The target was a glutaredoxin domain-containing protein from Clostridia, possibly just one domain of it, and the binder was a nanobody (VHH). All structures and binding effects described here were computed, and none was measured. Residues are numbered sequentially along each chain, without an antibody numbering scheme.

Target sequence: MDLINKFLGQEINITIYTSDTCTDCQAAKRFFSERGIDVNYKNIAEEKNREELKNKHGRMAVPTIIIGDKAILGFVDNKAQIIKLLRL

Starting nanobody: QVQLVESGGGLVQAGGSLRLSCAASERTLSDYNVGWFRQAPGKEREFVAAIFRGDDITDYADSVKGRFTISRDNNKNTISLQMNSLKPEDTAVYYCAAQSGRYYWWDVGGFDHWGQGTQVTVSS

This is the structural model for those sequences.
Amino acid sequence: MDLINKFLGQEINITIYTSDTCTDCQAAKRFFSERGIDVNYKNIAEEKNREELKNKHGRMAVPTIIIGDKAILGFVDNKAQIIKLLRL
Amino acid sequence: QVQLVESGGGLVQAGGSLRLSCAASERTLSDYNVGWFRQAPGKEREFVAAIFRGDDITDYADSVKGRFTISRDNNKNTISLQMNSLKPEDTAVYYCAAQSGRYYWWDVGGFDHWGQGTQVTVSS
């Protein structure tokens, strides 16, 4: 499913690899939900999502936040960068 | 904080097995992602295996898949690494490590608590 967001006239797809026990992942979910931003969440409890994460991004890490073609590791420490990328 | 102690290392012939154990004395390991890393002489410390807290998701380095198994025993507050079909290239100091941060990843920089290491030597 491709979820499309528009930010200053640009369409941006957001994908986040998550796990249920990851508190930084929950902070990311809350941030995007509060702002009505659609995100494609991929839970690494599913093997296909773990393999995809390793194959595409070279490491098992959560949250891994994909904004367009940019990969960002971690949410809270990178919140300012994420805000800037999304022009929020 | 958590203090980690590895045990179970030793000398074994190629093709043999060893079981490593990682114990914590002050904190329950069920609250941590726990990993095993190893360092051979003259090499950098490398990822071997990890187990996620809560849901016990596991991951392995390609070089050990199918031979090594990581497991968690919450009753004993330990993490074990069963090492089968050992090869001389598995010779290293093995370290247990725990990860307590808000987000998780499986390299040396992602782990903030480390044991002292246990030597595994595999003779040919």
């Amino acid at each position: 499913m491709d979820l499309i967001n528009k930010f200053l006239g640009q369409e941006i797809n957001i994908t986040i690899y998550t796990s249920d026990t990851c508190t930084d992942c929950q902070a990311a979910k809350r941030f995007f939900s509060e702002r009505g931003i659609d995100v494609n969440y991929k839970n690494i409890a599913e093997e296909k999502n773990r393999e995809e994460l390793k194959n595409k991004h070279g490491r098992m890490a959560v949250p891994t936040i994909i904004i367009g073609d940019k990969a960002i590791l971690g949410f809270v420490d990178n919140k300012a960068q994420i805000i800037k990328l999304l022009r929020l | 904080q958590v203090q980690l102690v590895e045990s179970g290392g030793g000398l074994v012939q190629a093709g043999g097995s060893l079981r490593l154990s990682c114990a914590a004395s002050e904190r329950t390991l069920s609250d941590y992602n726990v990993g095993w890393f190893r360092q051979a002489p003259g090499k950098e410390r490398e990822f071997v295996a990890a187990i996620f807290r809560g849901d016990d998701i596991t991951d392995y380095a390609d070089s050990v898949k199918g031979r090594f198994t990581i497991s968690r025993d919450n009753n004993k507050n330990t993490i074990s690494l069963q090492m089968n079909s050992l090869k001389p290239e598995d010779t290293a100091v093995y370290y247990c490590a725990a990860q307590s941060g808000r987000y998780y990843w499986w390299d040396v920089g992602g782990f903030d608590h480390w044991g002292q290491g246990t030597q595994v030597t595999v003779s040919s």

The site on the target was a patch of loops and neighbouring helices. It included the stretch from Ser19 to Asp24, Ile44 and Ala45, a charged helix bearing Glu47, Arg50, Glu51 and Lys54, the loop from Arg59 to Pro63, and Leu73, Gly74 and Val76. The starting nanobody could not be placed on the target with confidence. It served as the first template, the name used here for the best design so far, against which each new design was compared.

The first substitution, p.Phe52Tyr in the binder's CDR2, was predicted to be harmful. It added a polar hydroxyl to an aromatic ring. Neither version had a reliable binding pose, so the decline could not be traced to any contact, and phenylalanine stayed.

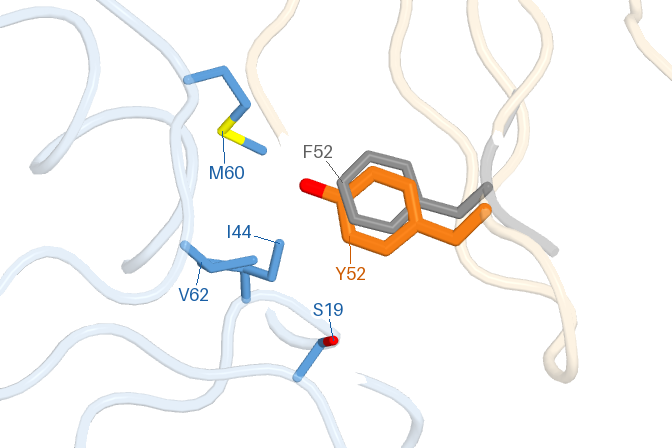
The p.Phe52Tyr substitution with target Ser19, Ile44, Met60 and Val62, showing the old side chain in gray, the new one in orange and target residues in blue. In every panel, a dashed line is a polar contact in that particular model; the text goes by what most predictions agree on, which may be fewer bonds.

Also in CDR2, p.Ile57Glu was predicted to be harmful. A branched hydrocarbon gave way to a flexible acidic side chain, which is costly to bury without a partner. The nanobody's placement remained uncertain, leaving no structural explanation, and the template was unchanged.

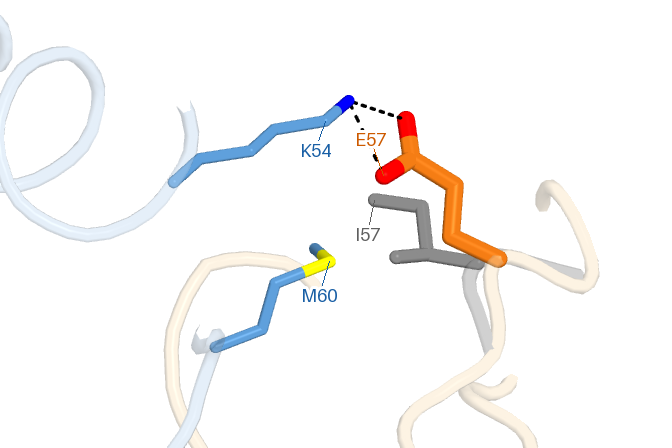
The p.Ile57Glu substitution with target Lys54 and Met60, the old binder being laid onto the new pose.

The prediction for p.Asp59Gln was harmless, with neither gain nor loss. This CDR2 substitution removed a negative charge and lengthened the side chain. With no dependable pose before or after, the tie said little about what the position needed. Aspartate was retained.

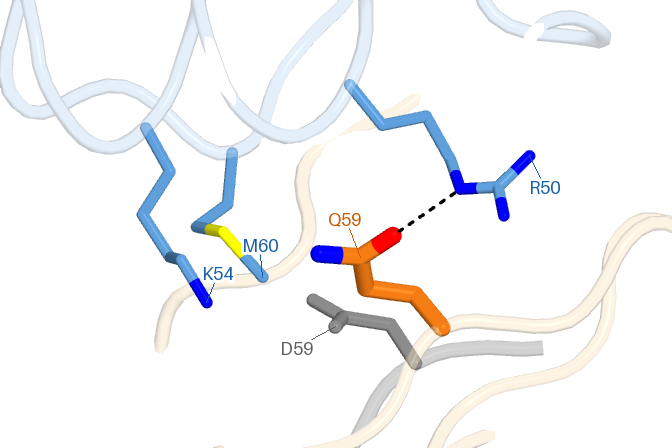
The p.Asp59Gln substitution with target Arg50, Lys54 and Met60.

Back at position 57, p.Ile57Asp was predicted to be harmful. The shorter acid, like glutamate, failed to give a trustworthy pose. The two results together suggested that negative charge was a poor replacement for isoleucine here, although no contact could show why.

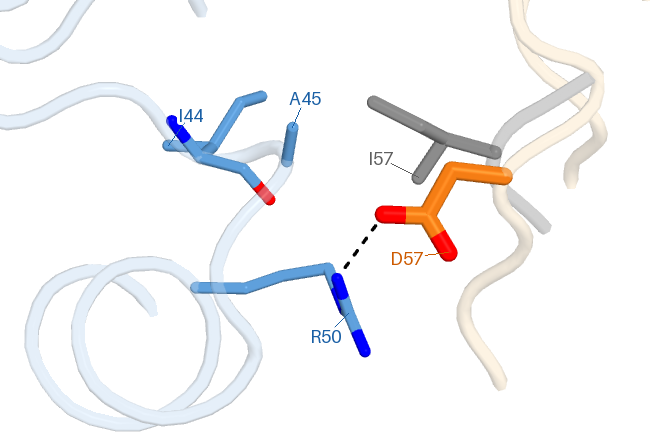
The p.Ile57Asp substitution with target Ile44, Ala45 and Arg50.

The CDR2 substitution p.Arg53Ser was predicted to be harmless but brought no benefit. Exchanging a long, positive side chain for a small hydroxyl left the binding mode unresolved, so the starting sequence remained the template.

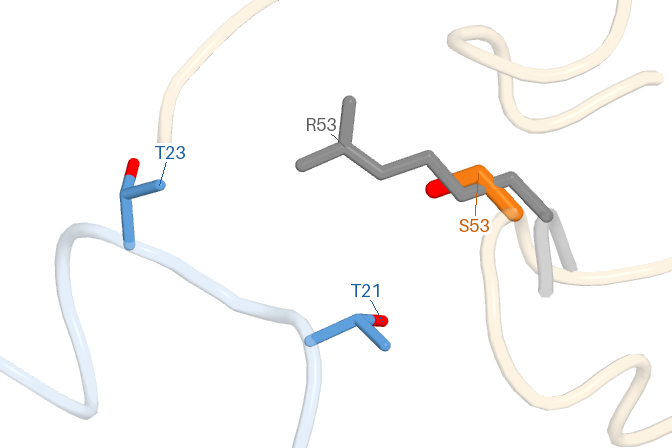
The p.Arg53Ser substitution with target Thr21 and Thr23.

In CDR3, p.Trp105Asp was predicted to be helpful. Where the tryptophan version had no convincing pose, the new design settled onto the target, with Asp105 forming a salt bridge to target Arg59 and resting against Ala61. A compact carboxylate beside an arginine plausibly helped fix the loop's position, and removing the bulky indole may also have made room. This design became the template.

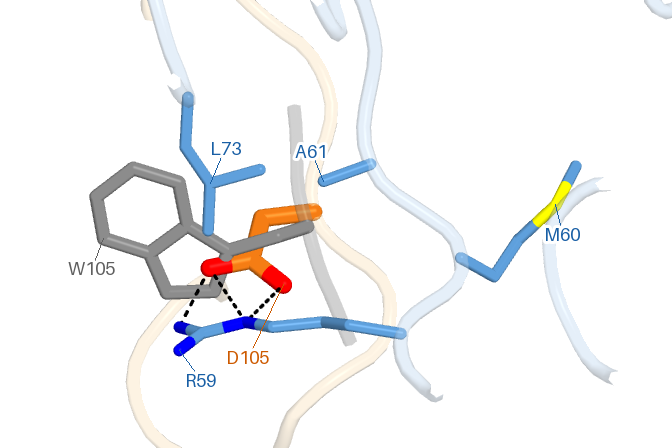
The p.Trp105Asp substitution with target Arg59, Met60, Ala61 and Leu73.

Lengthening a CDR2 acid by one carbon, p.Asp55Glu, was predicted to be very helpful. Asp55 had only grazed target Thr21, while Glu55 lay near target Asp20, a pairing of like charges that could not itself explain the gain. The more telling changes were elsewhere. Binder Phe52 and Asp59 both came to rest on target Met60, binder Trp106 reached target Ile44, and binder Asp62 was no longer close to the similarly charged target Glu51. The benefit therefore seemed to come from a better seating of the whole nanobody. The substitution joined Asp105 in the template.

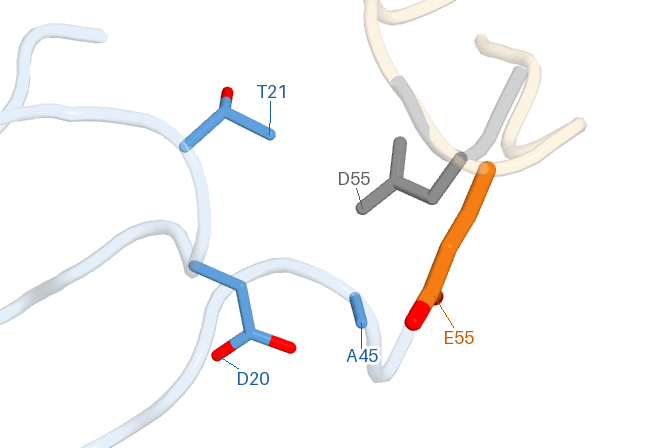
The p.Asp55Glu substitution with target Asp20, Thr21 and Ala45.

For p.Arg102Leu in CDR3, the predicted effect was strongly harmful. Arg102 had formed salt bridges with target Asp24 and Asp77, lain against Thr23, Asp24 and Val76, and made backbone-to-backbone hydrogen bonds with Thr23 and Asp24. Leucine kept only the packing on Thr23 and the backbone bond to Asp24. This acidic edge of the site apparently called for arginine's reach and positive charge, so Arg102 stayed.

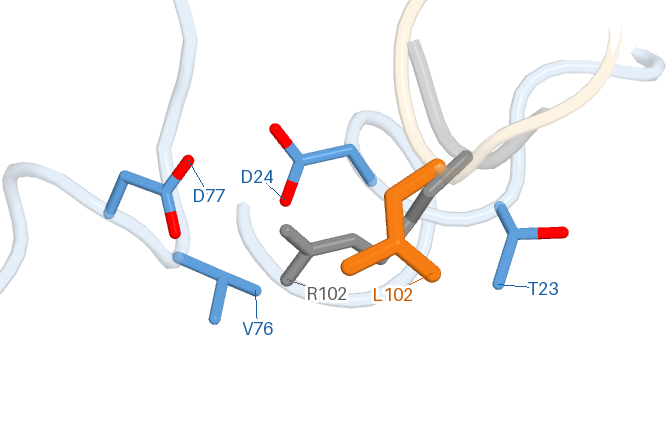
The p.Arg102Leu substitution with target Thr23, Asp24, Val76 and Asp77.

At the adjacent position, p.Tyr103Trp was predicted to be helpful. Tyrosine had packed against target Asp24 and Leu73, and tryptophan preserved both contacts while extending to Gly74. Glycine leaves its backbone exposed, offering a surface that a broad, flat ring can cover, which probably accounted for the gain. The design improved despite three lost packing contacts: binder Arg102 with target Val76, Tyr104 with Ser19, and Trp106 with Ala61. Trp103 was carried forward with Glu55 and Asp105.

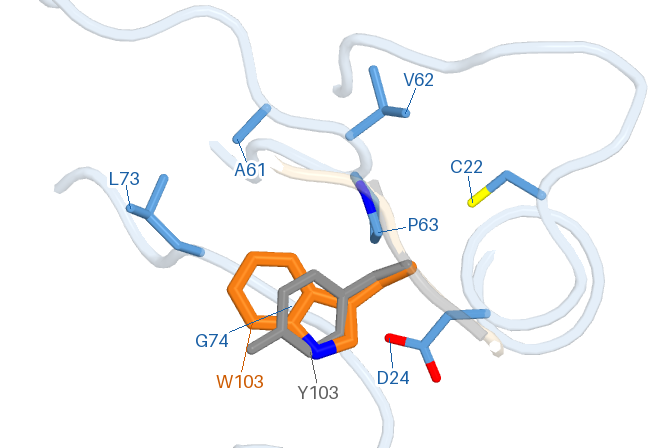
The p.Tyr103Trp substitution with target Cys22, Asp24, Ala61, Val62, Pro63, Leu73 and Gly74.

Placing the same large ring in CDR2, p.Ile57Trp, was predicted to be harmful. Isoleucine had touched only target Ala45, whereas tryptophan spread over Ile44, Ala45, Arg50 and Met60, and binder Trp106 regained its contact with target Ala61. The added contacts did not explain the poorer result. Possibly the indole crowded a surface that binder Phe52 and Trp106 already occupied. The template kept isoleucine.

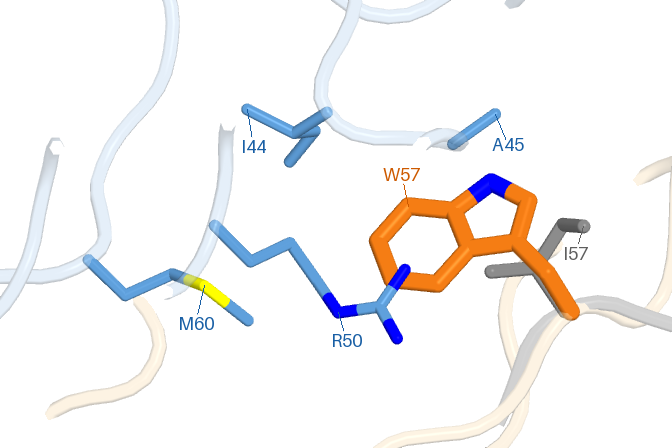
The p.Ile57Trp substitution with target Ile44, Ala45, Arg50 and Met60.

Tried again in the current template, p.Arg53Ser was predicted to be very harmful. Arg53 had packed against target Thr21, which the short serine could hardly reach. That loss looked small for so large an effect and may not have been the whole cause. The earlier tie had involved two designs without a settled pose, suggesting that the arginine mattered only once there was an interface for it to support. It was kept.

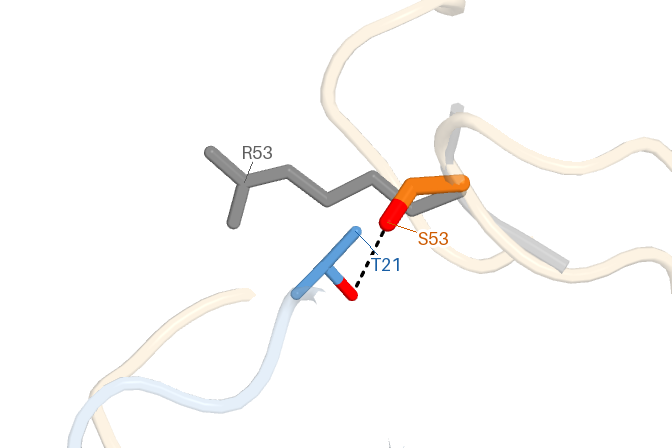
The p.Arg53Ser substitution with target Thr21.

A strongly harmful effect was predicted for p.Asp105Ile. Isoleucine still lay against target Ala61 and also packed on Arg59, but it could not form the salt bridge that aspartate had made with that arginine. As with the original tryptophan, a hydrophobic side chain seemed a poor substitute for the small acid, and the template stood.

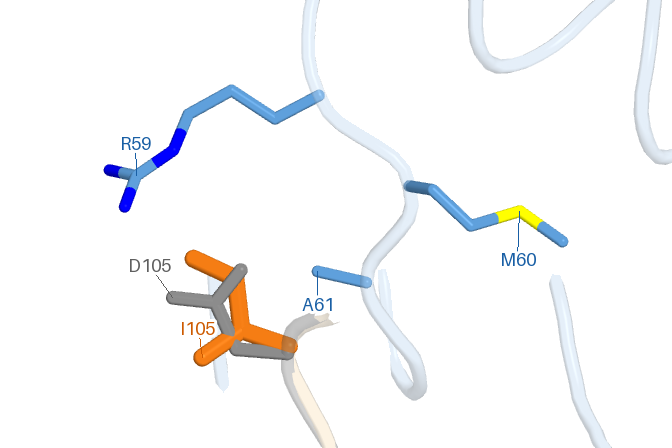
The p.Asp105Ile substitution with target Arg59, Met60 and Ala61.

Introducing a positive charge with p.Ile57Lys was predicted to be severely harmful. Isoleucine had sat on target Ala45, but with lysine the nanobody no longer had a reliable pose at all. Repulsion from nearby target Arg50 was conceivable, though both acids had also done poorly in the starting sequence. The reading that fitted all four replacements was that position 57 preferred an uncharged side chain of moderate size, and isoleucine remained.

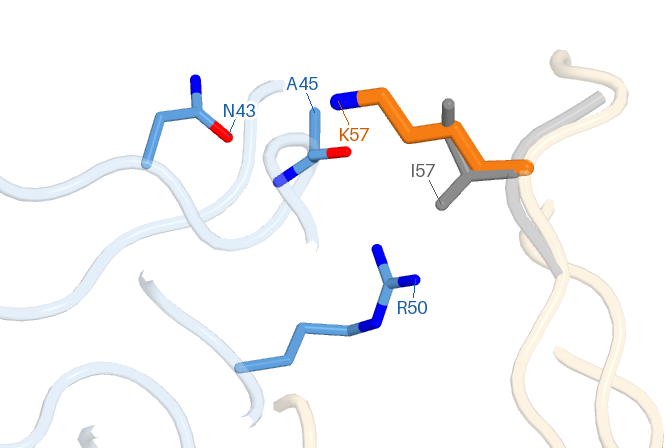
The p.Ile57Lys substitution with target Asn43, Ala45 and Arg50, the variant being laid onto the earlier design's pose.

Next along CDR2, p.Thr58Ile was predicted to be highly harmful. The backbone of Thr58 had made a hydrogen bond to target Arg50, while Ile58 only brushed that residue. Binder Arg53 also lost its packing on target Thr21, although Trp106 picked up target Ala61. Because the lost bond belonged to the main chain, the larger, nonpolar side chain probably acted indirectly, by shifting how CDR2 sat. Threonine was retained.

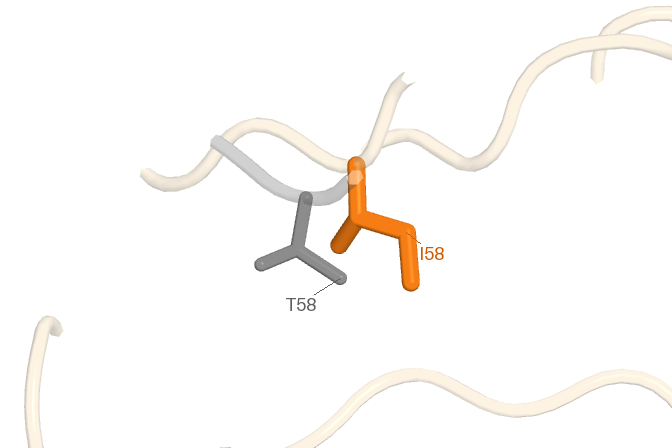
The p.Thr58Ile substitution, with no target residue near enough to be drawn.

The CDR3 substitution p.Asp107Tyr was also predicted to be very harmful. Asp107 had made only marginal contact with target Arg59. Tyrosine packed against it, but binder Phe52 lost its contact with target Met60. Removing a negative charge near the arginine, or disturbing the packing on the methionine, may have outweighed the ring's new contact. The design was set aside.

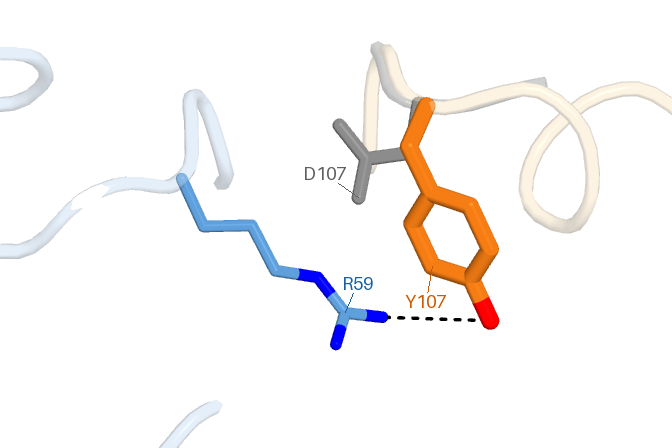
The p.Asp107Tyr substitution with target Arg59.

The conservative exchange p.Asp105Glu was predicted to be strongly harmful. Glutamate preserved both the salt bridge to target Arg59 and the packing on Ala61, and binder Glu55 gained a contact with target Thr21. However, binder Phe52 came off target Met60, and Thr58 lost its backbone hydrogen bond to target Arg50. The extra carbon seemed to maintain the ion pair at the cost of displacing CDR2. Taken with the tryptophan and isoleucine results, this implied that position 105 needed both negative charge and short reach, so aspartate stayed.

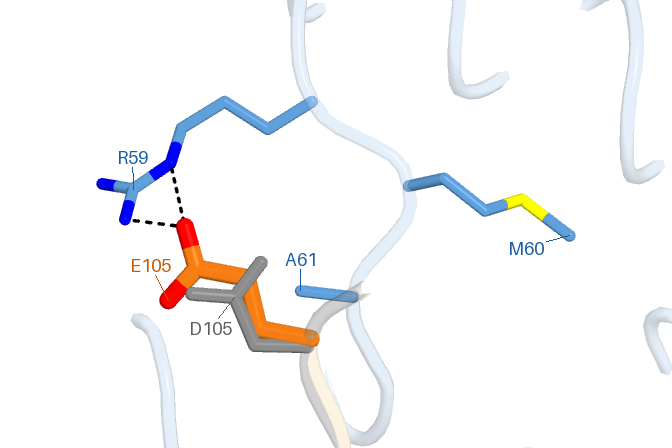
The p.Asp105Glu substitution with target Arg59, Met60 and Ala61.

The best design overall was p.Asp55Glu+p.Tyr103Trp+p.Trp105Asp. It was predicted to bind far better than the starting nanobody, and its interface was modelled with confidence.

Final nanobody: QVQLVESGGGLVQAGGSLRLSCAASERTLSDYNVGWFRQAPGKEREFVAAIFRGEDITDYADSVKGRFTISRDNNKNTISLQMNSLKPEDTAVYYCAAQSGRWYDWDVGGFDHWGQGTQVTVSS

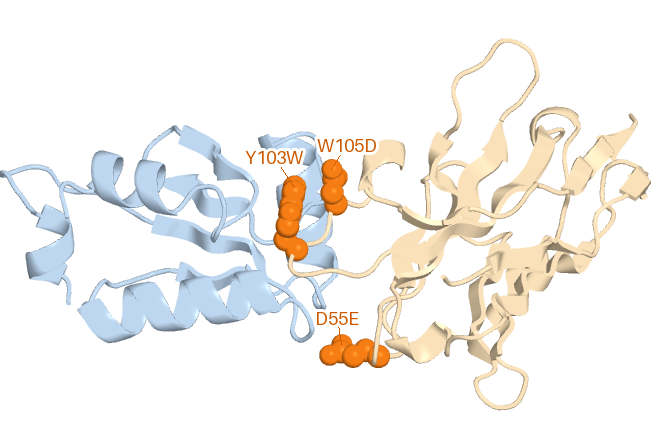
The whole final complex, with the target in pale blue, the binder in pale orange and the side chains that differ from the start as orange spheres.

The predictions favored a binder that held this target through CDR3, with a charged anchor on either side of its aromatic residues. Position 102 suited arginine, paired with target Asp24, and position 105 suited aspartate, paired with target Arg59. Between them, position 103 favored a broad tryptophan ring over target Leu73 and Gly74. Binder Tyr104 hydrogen-bonded to target Thr21 and the backbone of Val62, while Trp106 covered target Ile44, Met60 and Val62 and bonded to the Met60 backbone. Neither was varied, so their importance rested on modelled contacts alone.

In CDR2, the predictions favored Phe52 against target Ile44, Arg50 and Met60, the long Arg53 on Thr21, the medium-sized hydrophobic Ile57 on Ala45, and Thr58 with its backbone bonded to Arg50. Glutamate was preferred to aspartate at 55, apparently for indirect reasons. The target's charged helix was met by binder Asp59, bridging Arg50 and Lys54, and framework Lys65, bridging Glu47 and Glu51, although neither was tested in a settled pose.

The predictions disfavored hydrophobic replacements at 102 and 105, a longer acid at 105, charge or great bulk at 57, serine at 53, isoleucine at 58 and tyrosine at 107. Extra contacts at one position were no guarantee of improvement, and the favored side chains were those that let CDR2 and CDR3 sit on the target together, around its Met60.